Q: The target is a DUF4242 domain-containing protein: MPDYVIERDMPGAGQLGPADLKGASQHSCSVIKDLGPDIEWVHSYVTDDKIYCVYRAPDEQLIRDHAERSGFPANRISQVRAMIDPTTAEG

The starting binder is a nanobody, numbered sequentially: QWQLVESGGGLVQAGGSLRLSCTASGFTVSKTMPGWYRQTAGNEREWVAFILSKDFTLYADSVKGRFTISRDNAKNTVYLQMNSLKPEDTAVYYCAAFGTTSTDSSWGQGTPVTVSS

Predicted structure:
């Protein structure tokens, strides 16, 4: 199942506190549950003005459906083609 | 052209209330993530509130319980109801709208709010 990186333009996202992040996560999980077992939220990186989310899904449309229902922006959706880290330099 | 125009700012005593309005033209506000921000002189713009959906809004800790963001889709307008105002709330308030499927965005020109003690 493909992985996707979703960029969400949310200026001020870095100012969200732990309770807000918990609420946002619960909201996202509720939408995922309603969409069914074929979409999986892996994790997200919250920065000052963007959230970068990693999802697994069969296609891009299910990720757009999640964004529409949840209200989180999905400004750019990119399918992951490869993952690299320092061990890649060794192989 | 995406355009946003704020109104409703002014001078108010501490403990008072104001309602800011932000009317959009050139786009449909319900297809965006609207927000309110504020800025004092010499400081970076501070996030105040987002509206992600009818049932999901987020607020900065400093305004929780006192401010409410909402929208009226028929009027293409976003609101910020500000209650129990404090002198620390004095700032220029900006509304903004961010595209949910594109990188388009718009910011208003700002409406000043002064809270006197």
């Amino acid at each position: 199942m493909p992985d996707y990186v979703i960029e969400r333009d949310m200026p001020g996202a870095g100012q969200l506190g732990p309770a807000d992040l918990k609420g946002a996560s619960q909201h996202s999980c509720s939408v995922i549950k309603d969409l069914g077992p074929d979409i999986e939220w892996v994790h997200s990186y919250v920065t000052d003005d963007k959230i970068y989310c990693v999802y697994r899904a069969p296609d891009e449309q299910l990720i757009r459906d999640h964004a529409e229902r949840s209200g989180f922006p999905a400004n750019r959706i990119s399918q992951v083609r490869a993952m690299i880290d320092p061990t890649t330099a060794e192989g | 052209q995406w355009q946003l125009v704020e109104s409703g700012g002014g001078l108010v005593q501490a403990g008072g209330s104001l309602r800011l309005s932000c009317t959009a033209s050139g786009f449909t506000v319900s297809k965006t993530m609207p927000g309110w921000y504020r800025q004092t002189a010499g400081n970076e713009r501070e996030w105040v509130a987002f509206i992600l959906s009818k049932d999901f809004t987020l607020y900065a800790d400093s305004v929780k319980g006192r401010f409410t963001i909402s929208r009226d889709n028929a009027k293409n307008t976003v609101y910020l109801q500000m209650n129990s105002l404090k002198p620390e709330d004095t700032a220029v308030y900006y509304c903004a709208a961010f595209g949910t499927t594109s990188t388009d965005s718009s910011w208003g020109q700002g409406t000043p709010v002064t809270v006197s003690s």

A: All structures and outcomes here are computed rather than measured, with each effect drawn from comparing predicted interfaces.

Q: The first step is L52W in CDR2, where Leu52 rests on target Gly71 and Phe72. Does it reduce affinity?

A: Yes, predicted affinity falls sharply, so the parent sequence stands. Trp52 keeps target Phe72 and reaches Met10 and Leu16 but leaves Gly71, while binder Phe56 loses target His27. The double ring is probably too bulky here.

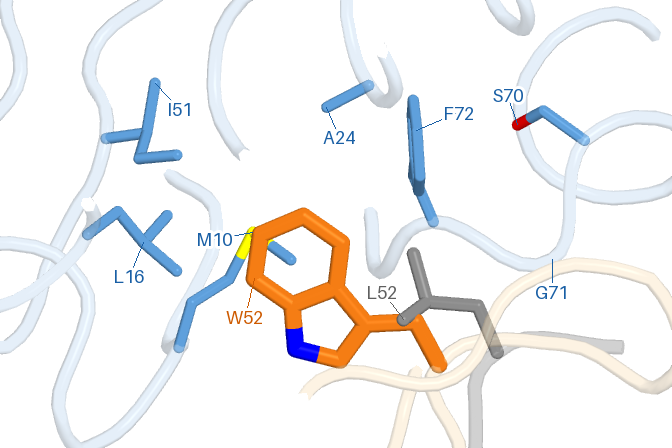
L52W near target Met10, Leu16, Gly71 and Phe72, with the old side chain gray, the new one orange and target residues blue. Dashes in these pictures mark polar contacts in a single prediction; the text goes by what most predictions agree on, which may be fewer bonds.

Q: CDR3's Phe98 lies against target Pro11. How does F98Y rate?

A: Neutral, most likely, and it is not kept. Tyr98 holds target Pro11 and also touches Asp9, but the added hydroxyl seems to earn nothing.

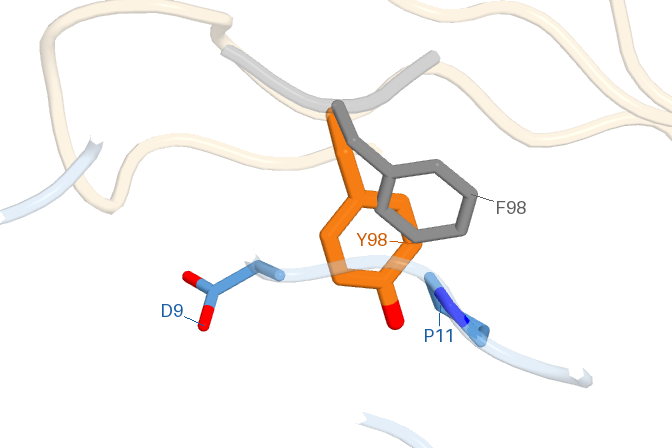
F98Y beside target Asp9 and Pro11.

Q: In CDR2, Phe50 touches target Met10, Leu52 meets target Gly71 and Phe72, and Leu58 meets target Leu16. How does F50I+L52Q+L58F look?

A: Poor: modelled binding deteriorates greatly, and the set is dropped. Ile50 only grazes target Pro11, Gln52 keeps leucine's partners, and Phe58 spans target Leu16, Asp20, Ala24 and Phe72. Losing the methionine contact or putting an amide against a nonpolar surface could each hurt.

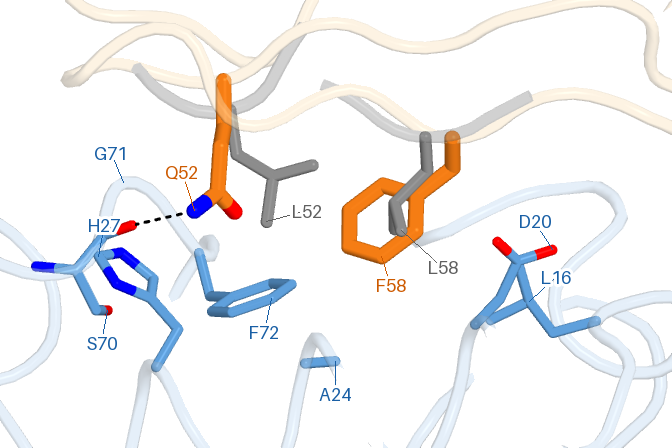
L52Q and L58F among target Leu16, Asp20, Ala24, Gly71 and Phe72.

Q: Binder Leu52 sits on target Gly71 and Phe72, binder Tyr59 brushes target Asp20, and binder Phe98 covers target Pro11. Does L52R+Y59S+F98D make a weaker binder?

A: Yes, far weaker by prediction, so it is discarded. No reliable bound arrangement emerges. Charges at two hydrophobic contacts are a plausible cause, though no swap is isolated.

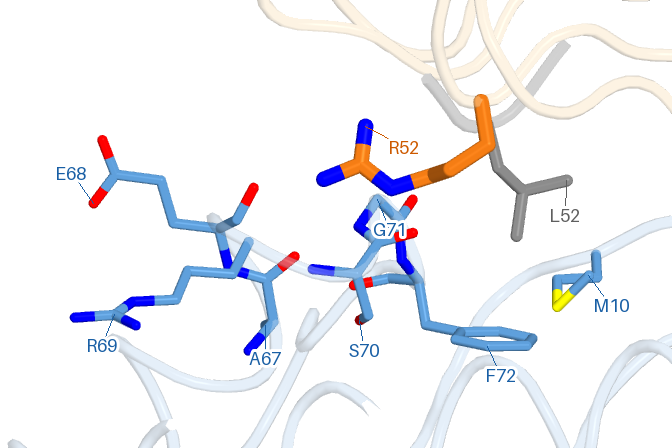
L52R laid onto the parent's pose, near target Met10, Gly71 and Phe72.

Q: With Leu52 still against target Gly71 and Phe72, should L52I bind worse than the parent sequence?

A: No, it is predicted to bind better, and it becomes the parent sequence. Ile52 has the same partners, so the contacts do not explain the gain. Its different branching may fit more snugly.

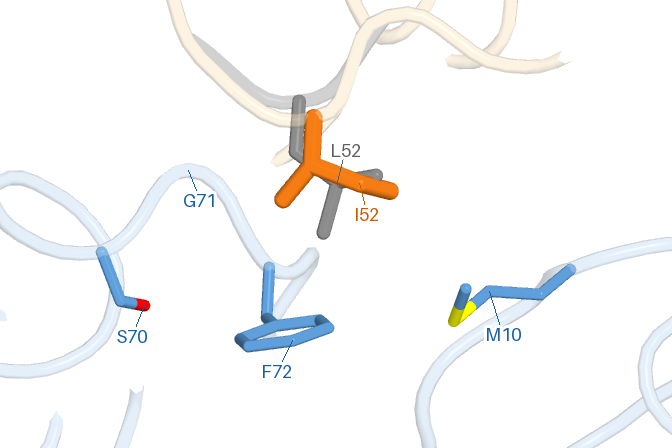
L52I beside target Gly71 and Phe72.

Q: On this new parent, does F98Y, at the ring touching target Pro11, reduce affinity?

A: Yes, predicted affinity drops, so Phe98 stays. Tyr98 again meets target Asp9 and Pro11, and binder Trp107 now touches that proline too. The hydroxyl helps in neither background, but the contacts leave unclear why it costs something here.

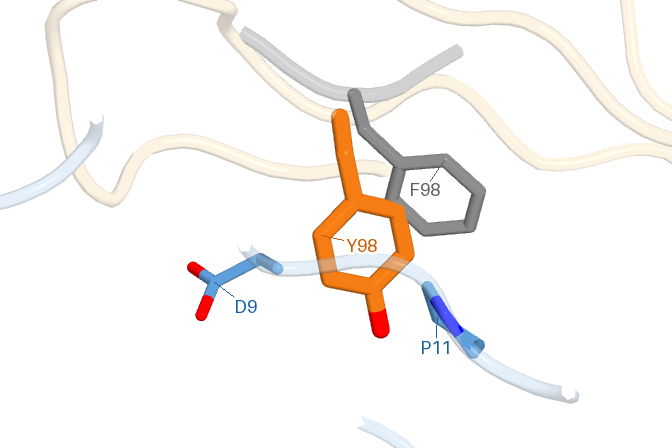
F98Y next to target Asp9 and Pro11.

Q: CDR2's Phe56 lies across target Gly23, Ala24, His27 and Phe72. Rate F56G.

A: Very harmful, most likely, and it is rejected. The complex cannot be modelled with confidence. Glycine has no side chain to cover the target helix and may also loosen the loop.

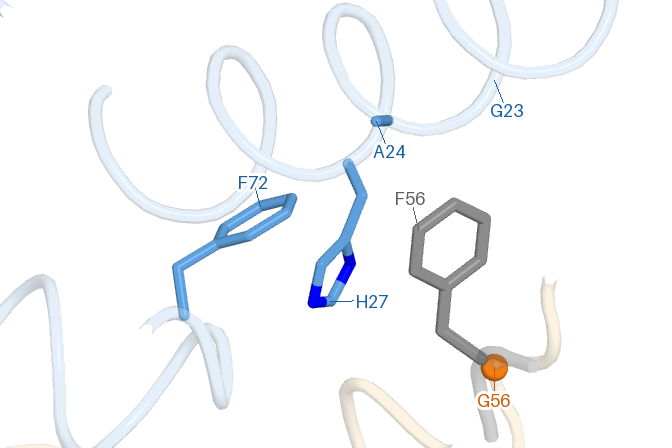
F56G facing target Gly23, Ala24, His27 and Phe72.

Q: Binder Phe50 leans on target Met10. How does F50N look?

A: Poor, with a steep fall in predicted binding, so Phe50 remains. Asn50 leaves target Met10 and hardly reaches Pro11. A short polar amide probably cannot replace a ring against methionine.

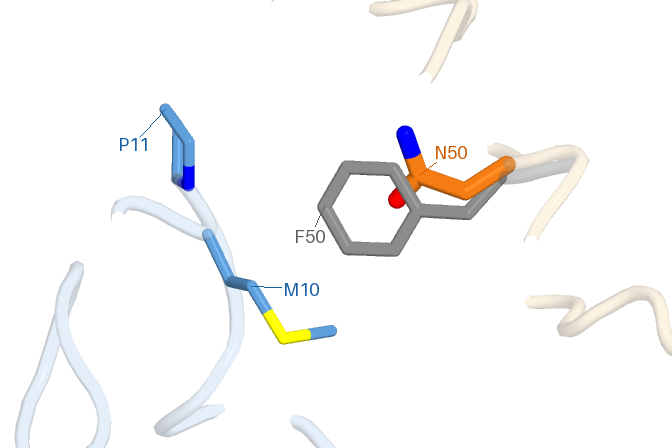
F50N near target Met10 and Pro11.

Q: Binder Leu58 now touches target Leu16 and Asp20. Does L58F weaken binding?

A: Not weaker, just about equivalent in the prediction, and Leu58 stays. Phe58 adds target Ala24, and binder Phe50 gains target Leu16. However, binder Phe56 loses target Ala24 and Phe72, and binder Trp47 loses its backbone hydrogen bond to target Gln15. Gains and losses may cancel.

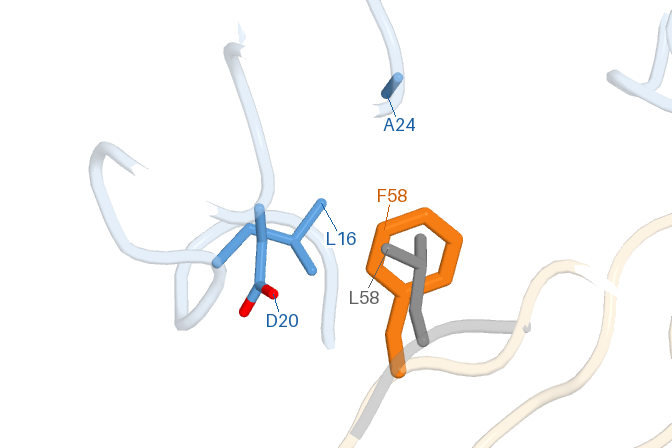
L58F against target Leu16, Asp20 and Ala24.

Q: CDR3's Ser102 hydrogen-bonds through its backbone to target Asn75. Should S102N bind worse?

A: No, it is expected to bind about the same, so the parent sequence holds. Asn102 keeps the bond, which presumably depends little on the side chain.

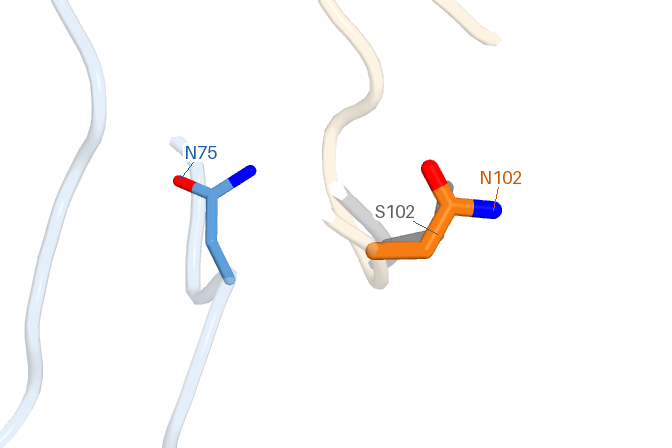
S102N beside target Asn75.

Q: Binder Phe56 covers target Gly23, Ala24, His27 and Phe72, binder Tyr59 skims target Asp20, and binder Ser102 bonds to target Asn75. Does F56K+Y59F+S102I reduce affinity?

A: Yes, predicted affinity plunges, and none is kept. The binder's placement is too uncertain to read contacts. Given F56G, losing that ring is a likely contributor.

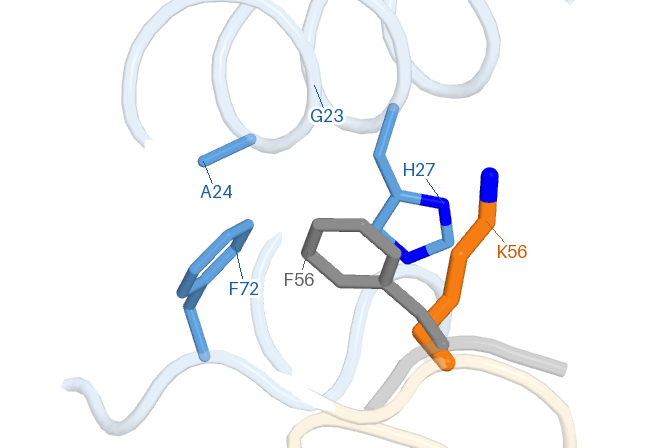
F56K laid onto the parent's pose, by target Gly23, Ala24, His27 and Phe72.

Q: CDR3's Thr101 makes only glancing contact with target Ala74 and Asn75. Rate T101L.

A: Beneficial, most likely, and it joins the parent sequence. Leu101 lies against target Arg64 and Glu68, while binder Thr100 gains target Ala67 and binder Thr103 gains target Asn75. Arginine and glutamate have nonpolar stems, which the longer leucine probably exploits.

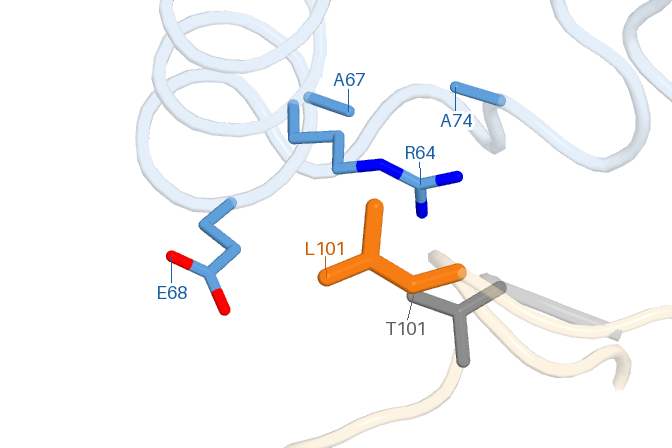
T101L near target Arg64, Ala67, Glu68 and Ala74.

Q: How does S102T look, given binder Ser102's backbone bond to target Asn75?

A: Unremarkable, with computed binding essentially unchanged, so serine stays. Thr102 makes the same bond, again suggesting that the backbone does the work.

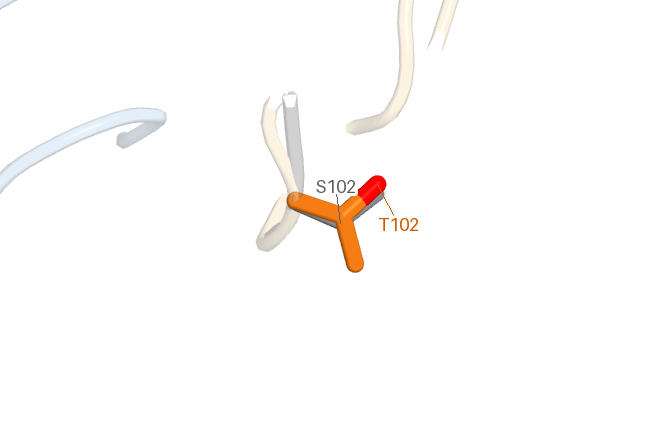
S102T, with no target residue close enough to be drawn.

Q: Binder Ile52 touches target Gly71 and Phe72, binder Phe56 spans target Gly23, Ala24, His27 and Phe72, and binder Thr103 meets target Asn75. Is I52Y+F56S+T103S a weaker binder?

A: Yes, much weaker as modelled, and it is set aside. Tyr52 adds target His27, Ser56 scarcely reaches that histidine, and Ser103 hydrogen-bonds to target Asn75's backbone. The new contacts probably cannot offset the missing ring at 56, though the other swaps may also hurt.

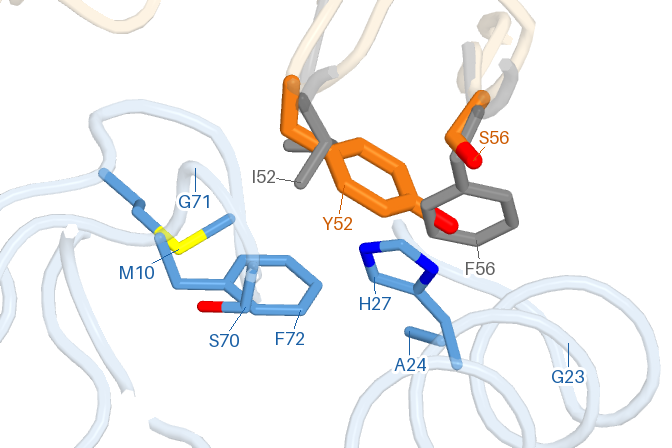
I52Y and F56S around target Gly23, Ala24, His27, Gly71 and Phe72.

Q: Should F56V alone, replacing that ring on target Gly23, Ala24, His27 and Phe72, bind worse than the parent sequence?

A: Yes, it is predicted to bind worse, so Phe56 is retained. Val56 holds only target His27. Valine is hydrophobic but apparently too short to cover the patch.

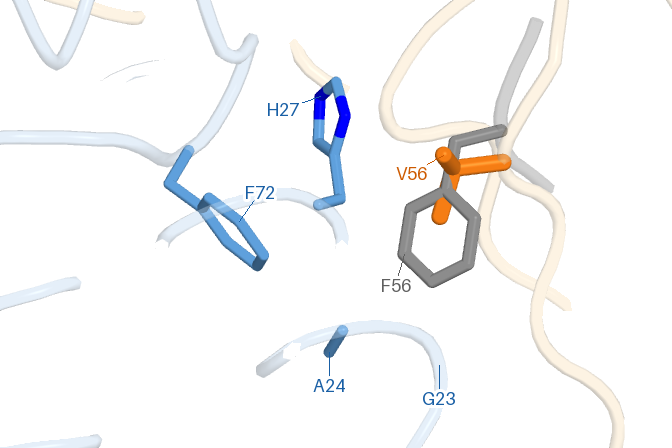
F56V opposite target Gly23, Ala24, His27 and Phe72.

Q: Binder Ile52 meets target Gly71 and Phe72, and binder Ser53 grazes target His27 and Ser70. Binder Thr100 touches target Ala67 and shares a backbone hydrogen bond with target Ala74. Does I52L+S53A+T100I reduce affinity?

A: No, it raises predicted affinity, and all three enter the parent sequence. Leu52 keeps the same partners. Ala53 settles on target Ser70 with a backbone-to-backbone hydrogen bond, and Ile100 retains threonine's contacts while adding target Gly71. Both loops may sit closer to this helix end, but no single swap can be credited.

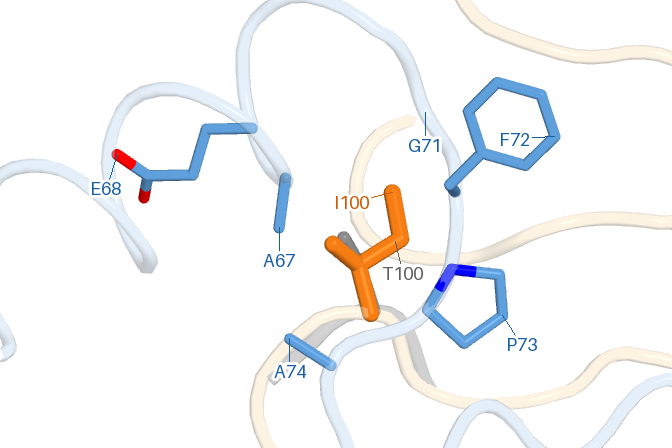
T100I beside target Ala67, Gly71 and Ala74.

Q: Binder Thr103 rests on target Asn75. Rate T103D.

A: Neutral, most likely, and it is not adopted. Asp103 gives up that contact and sits near the like charge of target Asp9. Perhaps the position is exposed enough for water to soften the repulsion.

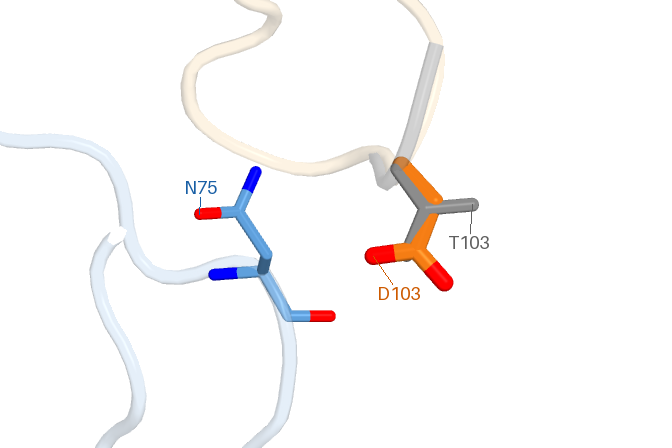
T103D near target Asn75.

Q: The restored Leu52 touches target Gly71 and Phe72. How does L52F look?

A: Unremarkable: predicted binding is about level, and leucine stays. Phe52 keeps target Phe72 and trades Gly71 for Met10. Binder Phe56 regains target Phe72, a contact this parent lacks, while binder Trp47 loses target Gly12. A single ring seems to fit here.

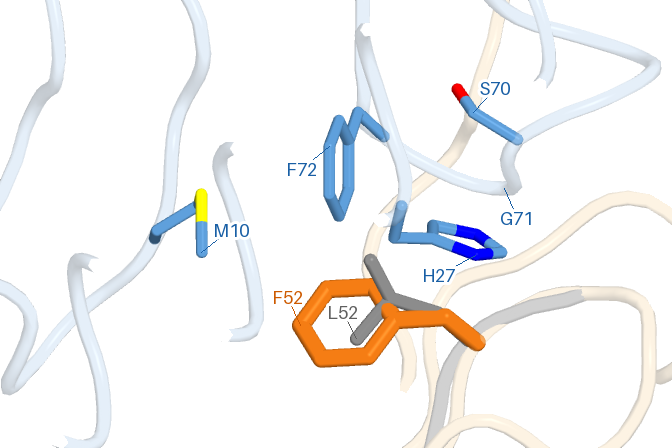
L52F among target Met10, Gly71 and Phe72.

Q: Binder Phe50 contacts target Met10, binder Leu101 lies on target Arg64 and Glu68, and binder Ser102 bonds to target Asn75. Does F50E+L101V+S102R make a weaker binder?

A: Yes, far weaker in the prediction, so the parent sequence stands. There is no trustworthy model of the complex. A charge facing methionine is a likely problem, in line with F50N, but the other swaps may contribute.

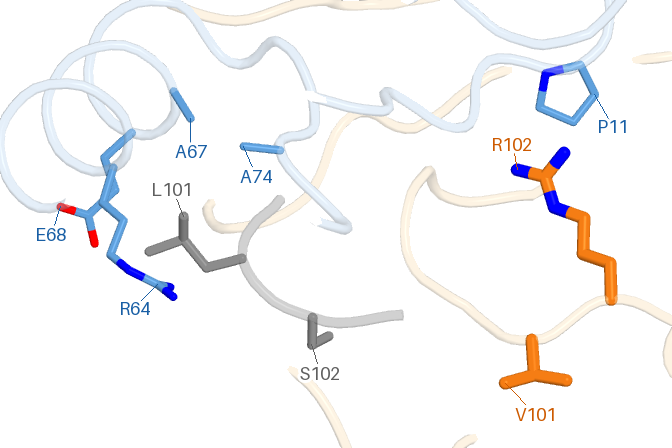
L101V and S102R laid onto the parent's pose, near target Pro11, Arg64, Glu68 and Ala74.

Q: Which design ranks best overall?

A: The one carrying S53A+T100I+T101L relative to the start: QWQLVESGGGLVQAGGSLRLSCTASGFTVSKTMPGWYRQTAGNEREWVAFILAKDFTLYADSVKGRFTISRDNAKNTVYLQMNSLKPEDTAVYYCAAFGILSTDSSWGQGTPVTVSS

It is predicted to bind far better than the starting design, with a confidently modelled interface.

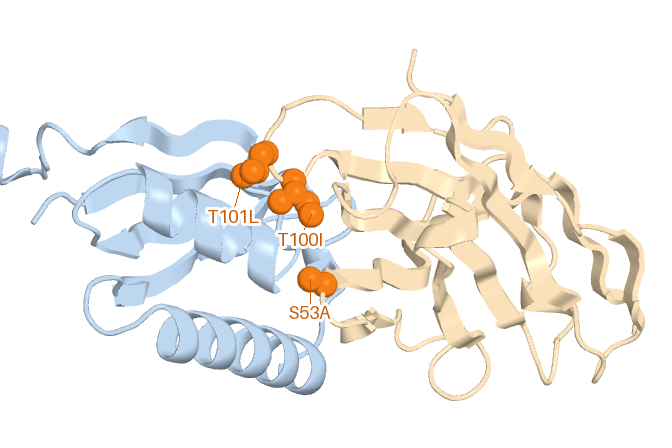
The final complex, with the target pale blue, the binder pale orange and side chains that differ from the start as orange spheres.

Q: What does this target want from a binder?

A: The predictions favor hydrophobic packing supported by backbone hydrogen bonds. In CDR2, that means phenylalanine at 50 against target Met10, and at 56 across target Gly23, Ala24 and His27. Binder position 52 suits a medium hydrophobe beside target Phe72: isoleucine beats leucine when compared alone, and phenylalanine is tolerated. Position 58 accepts leucine or phenylalanine.

In CDR3, they favor Leu101 against target Arg64 and Glu68, while binder Ile100 and CDR2's Ala53 are supported only as part of a combination. The backbones of binder residues 99, 100 and 102 bond to target Ala74 or Asn75, and positions 102 and 103 tolerate the small polar swaps made singly.

Binder Phe98 and Tyr37 cover target Pro11. Binder Met33 and Trp47 add packing, and binder Lys64 forms a salt bridge with target Asp20, though of these only 98 is varied. The predictions argue against small or polar residues at 50 and 56, tryptophan at 52, tyrosine at 98 and, judging from combined swaps only, charges at the hydrophobic contacts.